# Side-chain replacements in a minibinder against hydroxymyristoyl-ACP dehydratase

The target is hydroxymyristoyl-ACP dehydratase from Aquimarina.

Target sequence: MTTLSILKELPYQKPFLFVDRIIHVNEQQITGTYTFLEDEYFYKGHQKKEPVTPGFILIECMSQIGLVSLGIYLFRNELRDEPLGVAITDTNIHFYTSVLPGEKVTVISDKEYFKFNILKCKMVMYDSKQNLIAKGTITAKLTP

Starting binder sequence: MSFFSAYKEYSPAIRKLVKELQKQGVLIDEGAENDEEVLEVLNSLLKINSPEIQKLAKEAIKEVKK

Here is the predicted structure of the unmutated complex.
């Protein structure tokens, strides 16, 4: 398994794919990046006067990089006929700075626990200047 | 040939780092296309909880920045 194969196994596609690269991954941690496009579909409707990346889109980006991609790695030795199933059950995310169109984000995610196909990750998101954008936890039930 | 593969061939620091990454079961993005992407990988490794990987990553960063 390679970091590229993790990207190929993601159950997402544009315009709802928010992962460019998986930088590193092991049993405990994953780091990945995404650059929000100037013309992302949600900028037209969120916030009419000034486009800013919606908080729920940031949560989705954090989930795709920090939880789902790590989940694909954690299940690397299990055969499956379908893409990895993901049902987010809990989020607790605090936001500190906004993300504008064109900005790159980095997500660092640490596995807090993984039992009974429930994965909980503690995550942080940084901008390209290393300012804290968001942090907290996301939990999902995974179906291999 | 990827840019990272060239570094593995010609950089002792990168080769040592790759051996330690394999020993500890760490996957990295080996498809980096330029020095900036290689440095992004190496800098991310400074945040892994392993003194051995952190030390080797620092050495590799110095070699890439030459």
């Amino acid at each position: 398994m390679t970091t590229l194969s993790i990207l190929k196994e993601l159950p997402y596609q544009k315009p709802f794919l928010f992962v460019d690269r998986i930088i590193h991954v092991n049993e405990q941690q994953i780091t990945g990046t995404y650059t929000f496009l100037e013309d992302e579909y949600f900028y037209k409707g969120h916030q009419k006067k000034e486009p800013v990346t919606p908080g729920f889109i940031l949560i989705e980006c954090m989930s795709q990089i920090g939880l789902v991609s790590l989940g694909i790695y954690l299940f690397r030795n299990e055969l499956r006929d379908e893409p990895l199933g993901v049902a987010i059950t809990d989020t607790n995310i605090h936001f500190y700075t906004s993300v504008l169109p064109g900005e790159k984000v980095t997500v660092i995610s640490d596995k807090e626990y993984f039992k009974f196909n429930i994965l909980k990750c503690k995550m942080v998101m940084y901008d390209s200047k290393q300012n804290l954008i968001a942090k907290g936890t996301i939990t999902a039930k995974l179906t291999p | 040939m990827s840019f990272f593969s060239a570094y593995k061939e010609y950089s002792p620091a990168i080769r040592k780092l790759v051996k330690e990454l394999q020993k500890q079961g760490v996957l990295i993005d080996e498809g980096a296309e330029n020095d900036e992407e290689v440095l992004e990988v190496l800098n991310s490794l400074l945040k892994i909880n392993s003194p051995e990987i952190q030390k080797l990553a620092k050495e590799a960063i110095k070699e890439v920045k030459k």

All structures here are computed models of target and binder, and the binding outcomes drawn from them are predictions rather than measurements.

## 1. p.Lys47Arg

The replacement p.Lys47Arg, in the binder's third helix, is predicted to stabilize the complex relative to the starting design. Lysine only grazes target Gln29 and Ile108, whereas arginine rests against Ile108. Its longer reach and flat guanidinium group probably cover this hydrophobic strand residue better while keeping the positive charge. The variant becomes the incumbent, the best design so far.

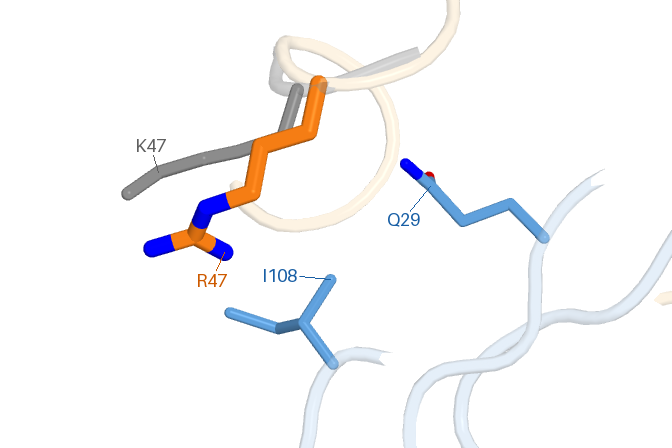
Binder p.Lys47Arg beside target Gln29 and Ile108, with the old side chain in gray, the new one in orange and target residues in blue. In every panel, a dashed line is a polar contact in that particular model; the text counts only contacts that most of the models share.

## 2. p.Leu27Val

In a binder loop, p.Leu27Val is predicted to destabilize the complex. Leucine contacts target Met1, Thr2, Val25 and Tyr73. Valine keeps only Val25, along with the backbone hydrogen bond to it, and binder Gly25 loses its backbone hydrogen bond to target Tyr73. The shorter side chain seems unable to span this largely nonpolar patch. Leu27 stays.

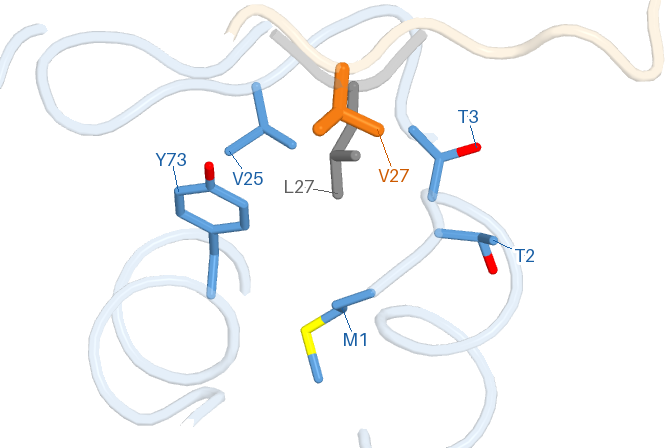
Binder p.Leu27Val with target Met1, Thr2, Thr3, Val25 and Tyr73.

## 3. p.Asn43Glu

Predicted stability is essentially unchanged by p.Asn43Glu. Neither side chain at this position in the binder's third helix makes lasting contact with the target, so the added charge apparently has little to attract or repel. The incumbent keeps Asn43.

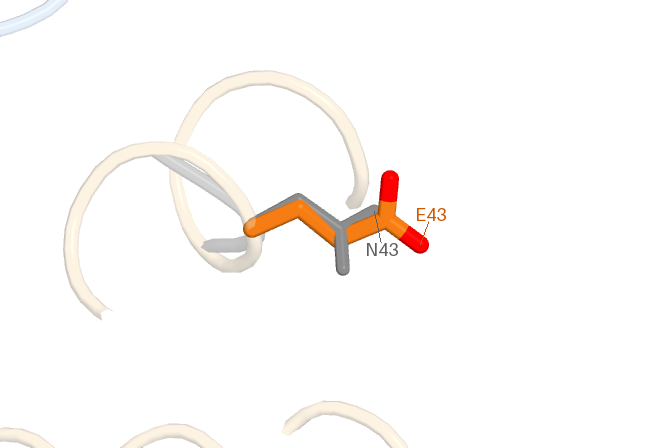
Binder p.Asn43Glu, with no target residue near enough to draw.

## 4. p.Val26Tyr

With p.Val26Tyr, the complex is predicted to be greatly destabilized. The binder's loop valine lightly brushes target Val25 and Asn26, while tyrosine lies against both and hydrogen-bonds to Asn26. Binder Ile28 also gains contact with target His24, but binder Ser44 parts from target Thr31. The bulky ring may shift how the binder sits, although the contacts hardly account for so large a penalty. Val26 is retained.

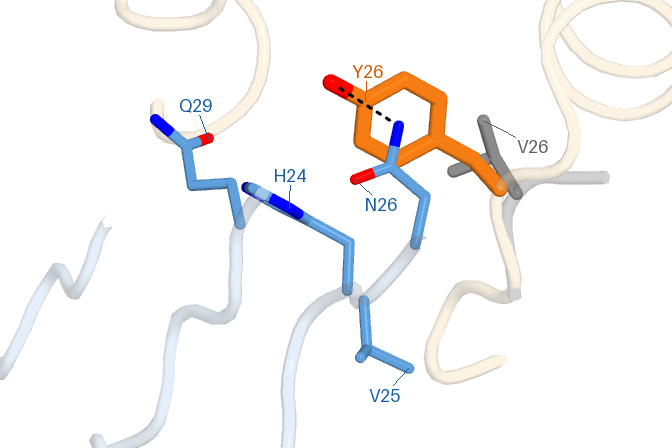
Binder p.Val26Tyr with target His24, Val25, Asn26 and Gln29.

## 5. p.Asp29Phe

The loop replacement p.Asp29Phe is predicted to stabilize the complex. Aspartate forms a salt bridge with target Arg21 and touches target Ile23. Phenylalanine lies against both and preserves the backbone hydrogen bond to Ile23. Meanwhile, binder Glu37 gains a salt bridge to Arg21 and binder Glu40 loses its own. The ring plausibly covers the isoleucine and the arginine's long side chain better, while Arg21 still has an acidic partner. Phe29 joins Arg47 in the incumbent.

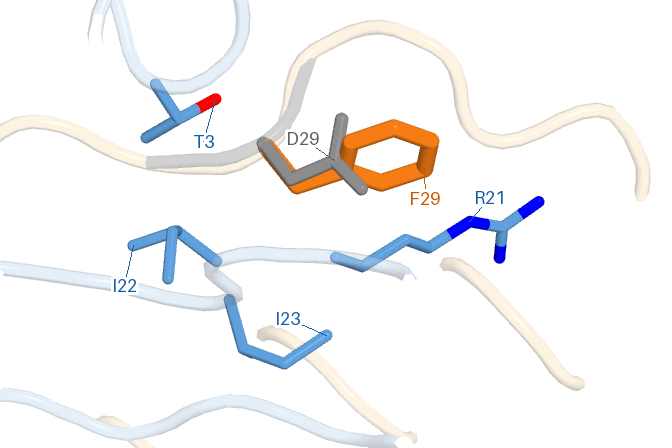
Binder p.Asp29Phe with target Thr3, Arg21, Ile22 and Ile23.

## 6. p.Glu40Tyr

Destabilization of the complex is predicted for p.Glu40Tyr, in the binder's third helix. Glutamate rests on target Ile23 and forms a salt bridge with target Lys104. Tyrosine keeps the Ile23 contact, reaches target Thr33 and hydrogen-bonds to target Thr106, but the salt bridge disappears, as does the contact of binder Ser44 with target Thr31. The new interactions apparently fail to repay these losses, and Glu40 remains.

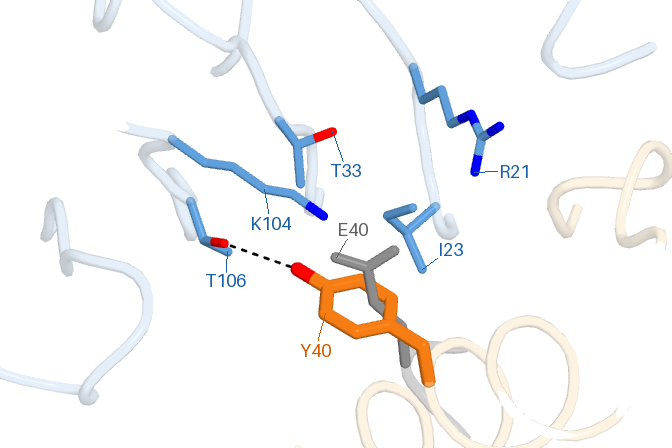
Binder p.Glu40Tyr with target Arg21, Ile23, Thr33, Lys104 and Thr106.

## 7. p.Leu27Gly

Removing a loop side chain through p.Leu27Gly is predicted to destabilize the complex. The backbone hydrogen bond to target Val25 survives, but the packing against target Met1, Thr2, Val25 and Tyr73 is gone, and binder Ser44 leaves target Thr31. As with valine, the result suggests that backbone pairing needs the support of leucine's nonpolar bulk. The incumbent is unchanged.

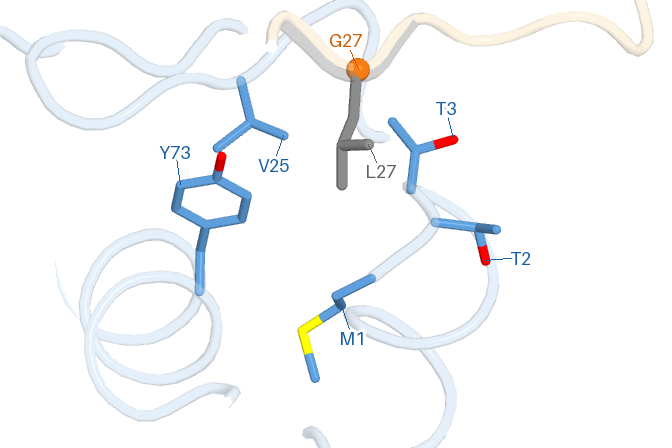
Binder p.Leu27Gly with target Met1, Thr2, Thr3, Val25 and Tyr73.

## 8. p.Asp35Gln

The replacement p.Asp35Gln is predicted to stabilize the complex. Neither residue, in the binder's third helix, holds any persistent contact with the target, although binder Arg47 now also leans on target Tyr126. The effect is presumably indirect, perhaps arising from glutamine's greater helix propensity or the removal of a negative charge. Gln35 is carried forward with Phe29 and Arg47.

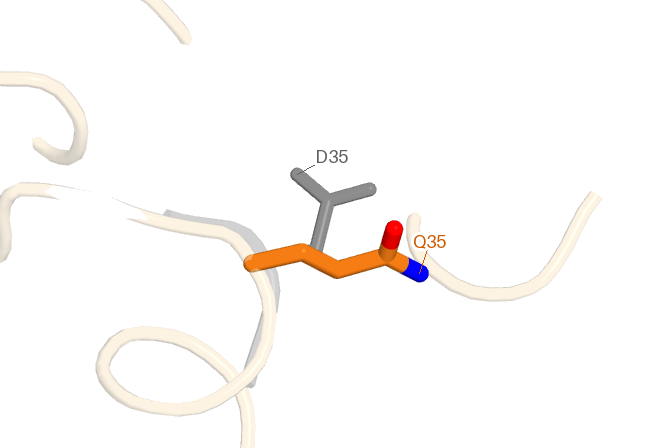
Binder p.Asp35Gln, with no target residue within drawing range.

## 9. p.Glu37Gln

A destabilized complex is predicted for p.Glu37Gln. From the binder's third helix, glutamate forms a salt bridge with target Arg21, which glutamine scarcely reaches. Because the two side chains are nearly the same shape, the comparison points to the negative charge as the useful feature. Glu37 is kept.

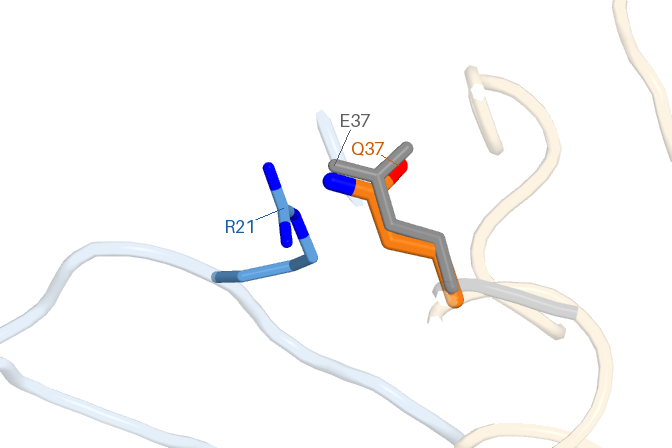
Binder p.Glu37Gln with target Arg21.

## 10. p.Phe29Lys

The replacement p.Phe29Lys is predicted to destabilize the complex severely. Like phenylalanine, lysine contacts target Arg21 and Ile23 and keeps the backbone hydrogen bond, but it brings a positive charge close to Arg21. The binder loop also adjusts: Val26 meets target His24, Leu27 meets target Thr3, and Gly25 loses its hydrogen bond to target Tyr73. Repulsion is the likely main cost, since both an acidic and an aromatic residue fare better here. Phe29 stays.

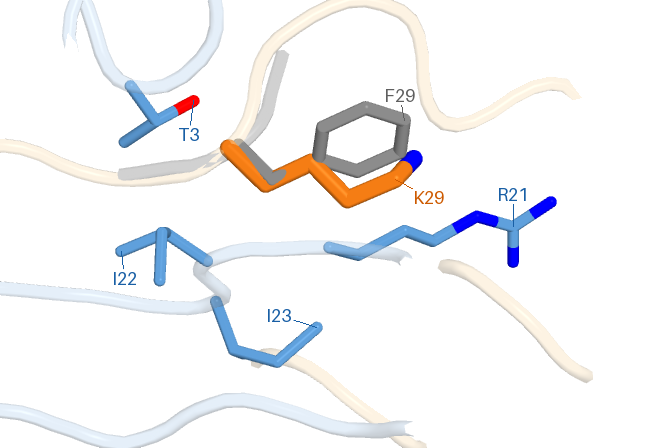
Binder p.Phe29Lys with target Thr3, Arg21, Ile22 and Ile23.

## 11. p.Glu40Ser

Strong destabilization of the complex is predicted for p.Glu40Ser. Serine gives up the salt bridge to target Lys104 and only skims target Ile23. Tyrosine, which also lacks the charge but still covers Ile23, costs less, suggesting that both glutamate's carboxylate and its carbon chain contribute. The step is not adopted.

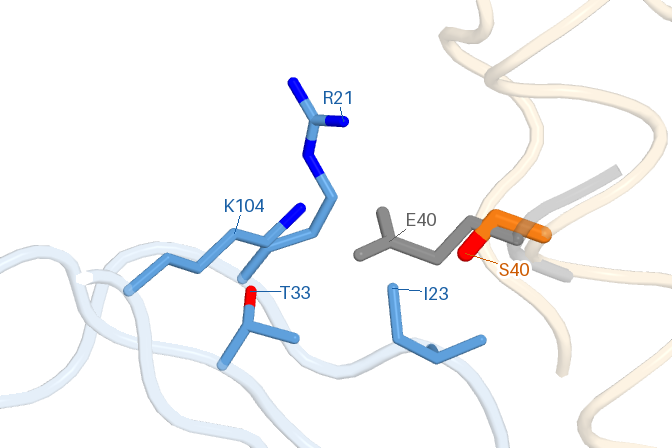
Binder p.Glu40Ser with target Arg21, Ile23, Thr33 and Lys104.

## 12. p.Ile28Asn

In the binder loop, p.Ile28Asn is predicted to destabilize the complex greatly. Both residues make only marginal contact with target Thr3, Ile23 and His24, so the interface offers no clear explanation. Isoleucine may help to shape the loop between Leu27 and Phe29, whose backbones both hydrogen-bond to the target. The incumbent retains Ile28.

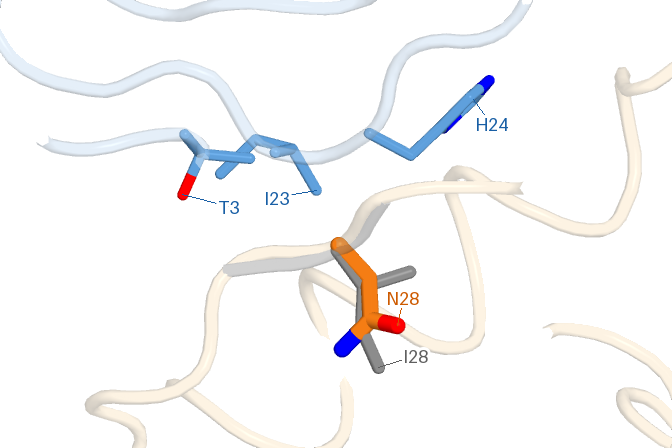
Binder p.Ile28Asn with target Thr3, Ile23 and His24.

## 13. p.Ile48Tyr

With p.Ile48Tyr, just past the binder's third helix, the complex is predicted to be sharply destabilized. Isoleucine sits against target His24. Tyrosine keeps that contact and adds packing and a hydrogen bond with target Asn26, while binder Glu40 regains its salt bridge to target Arg21. However, binder Ser44 loses its hydrogen bond to His24, and binder Arg47 loses both a backbone hydrogen bond to target Gln29 and its contact with target Tyr126. The larger ring probably dislodges the end of the helix. Ile48 remains.

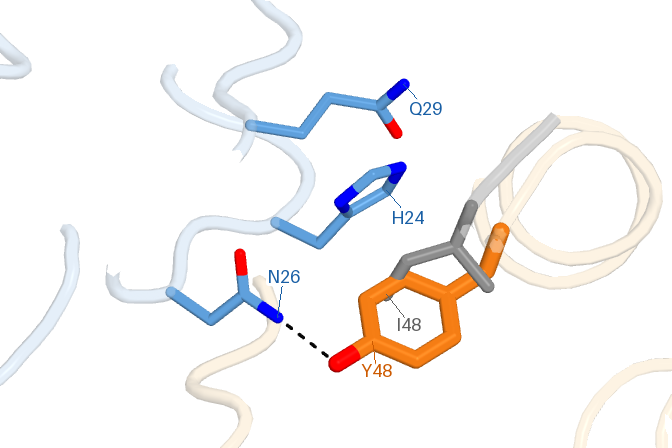
Binder p.Ile48Tyr with target His24, Asn26 and Gln29.

## 14. p.Glu37Asn

The replacement p.Glu37Asn is predicted to destabilize the complex substantially. The modeled placement of this variant is too uncertain for its contacts to be described. Asparagine lacks the charge that pairs glutamate with target Arg21, and is shorter and less suited to a helix than glutamine, which may explain the greater penalty. The incumbent stands.

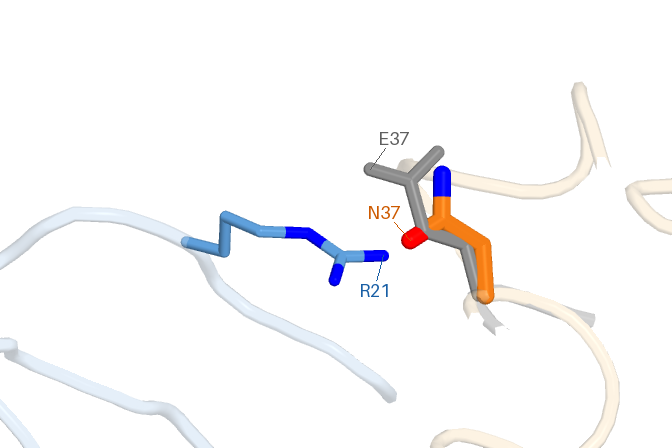
Binder p.Glu37Asn with target Arg21.

## 15. p.Glu37Tyr

A large destabilization of the complex is predicted for p.Glu37Tyr. Tyrosine lies against target Arg21 but cannot form glutamate's salt bridge. An aromatic ring is favored at binder position 29, perhaps because Glu37 supplies the countercharge there; this replacement leaves Arg21 without that partner. Glu37 is retained.

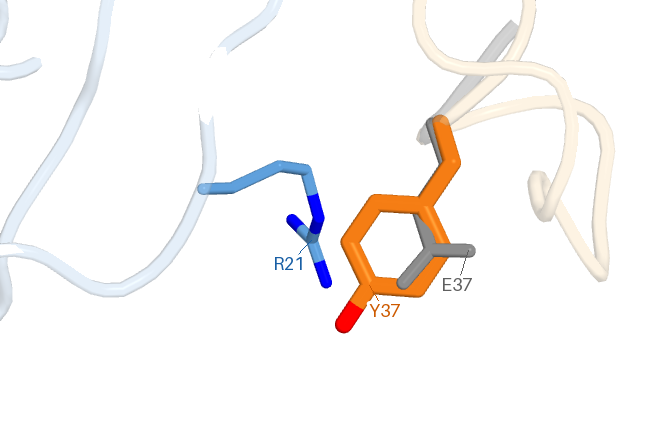
Binder p.Glu37Tyr with target Arg21.

## 16. p.Glu40Pro

Introducing p.Glu40Pro is predicted to destabilize the complex heavily. Proline holds no consistent contact with the target, forfeiting both the Ile23 packing and the Lys104 salt bridge. It also lacks a backbone amide hydrogen and may distort the binder's third helix. The incumbent keeps Glu40.

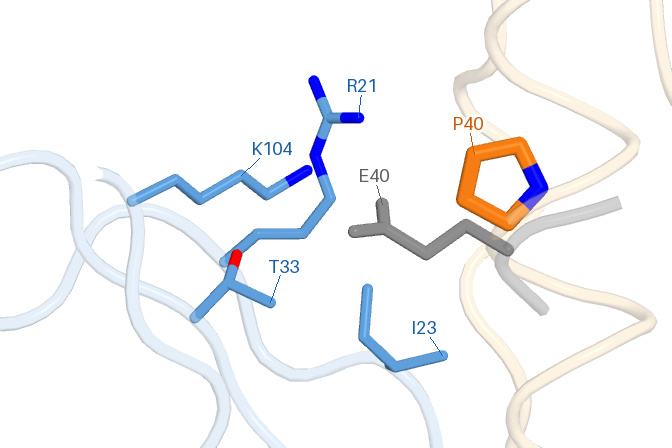
Binder p.Glu40Pro with target Arg21, Ile23, Thr33 and Lys104.

## 17. p.Ile28Met

The complex is predicted to be greatly destabilized by p.Ile28Met. Methionine, like isoleucine, merely brushes target Thr3, Ile23 and His24, and binder Arg47 gains a hydrogen bond to target Gln130. These contacts do not explain the loss. Since polar asparagine and nonpolar methionine both fare poorly, the loop may depend on isoleucine's branched shape. Ile28 stays.

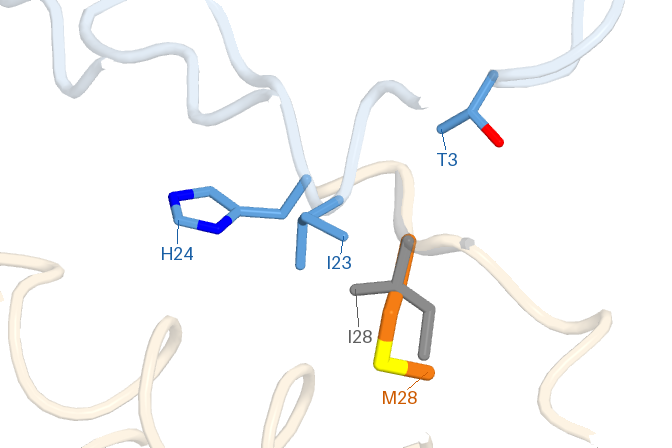
Binder p.Ile28Met with target Thr3, Ile23 and His24.

## 18. p.Glu37Arg

Reversing the charge with p.Glu37Arg is predicted to destabilize the complex severely. Arginine touches target Arg21, but trades the salt bridge for a positive charge near both Arg21 and target Lys104. The likely repulsion and lost pairing appear to outweigh a new hydrogen bond from binder Arg47 to target Gln130. Glu37 remains.

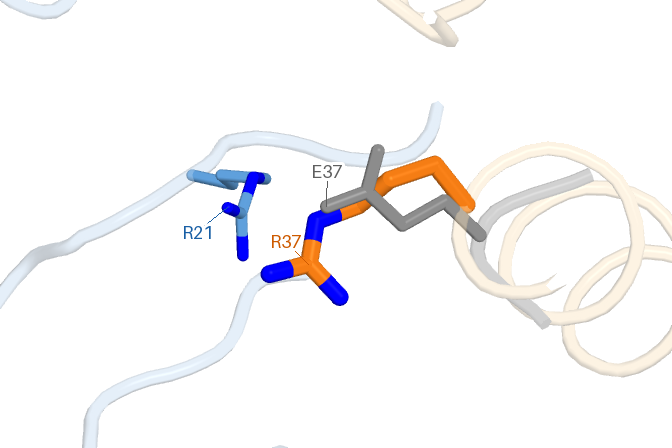
Binder p.Glu37Arg with target Arg21.

## Final design and what the predictions favor

The best design overall is p.Asp29Phe + p.Asp35Gln + p.Lys47Arg. It is predicted to form a far more stable complex than the starting binder, and its interface is modeled with confidence.

Final binder sequence: MSFFSAYKEYSPAIRKLVKELQKQGVLIFEGAENQEEVLEVLNSLLRINSPEIQKLAKEAIKEVKK

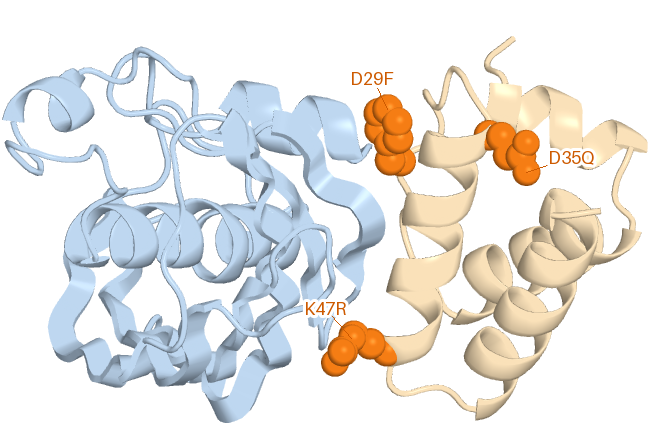
The whole final complex, with the target in pale blue, the binder in pale orange and side chains that differ from the start as orange spheres.

The predictions favor a binder loop that pairs its backbone with target Ile23 and Val25, supported by hydrophobic side chains. Binder position 27 prefers leucine, long enough to reach target Met1, Thr2 and Tyr73, and position 29 prefers phenylalanine over target Arg21 and Ile23. Isoleucine is favored at position 28 despite its scant contact.

Along the binder's third helix, the models favor Glu37 opposite target Arg21, Glu40 opposite target Lys104, and Arg47 against target Ile108 and Tyr126. Glutamine at position 35 appears to help indirectly. Binder Val41 contacts target Ile23, and binder Ser44 and Leu45 engage target His24, although these positions are untested.

The predictions disfavor positive charge near target Arg21, loss of either interface glutamate, and smaller residues at binder position 27. They also disfavor tyrosine in place of the more compact Val26 or Ile48, where a new hydrogen bond to target Asn26 comes with lost contacts elsewhere.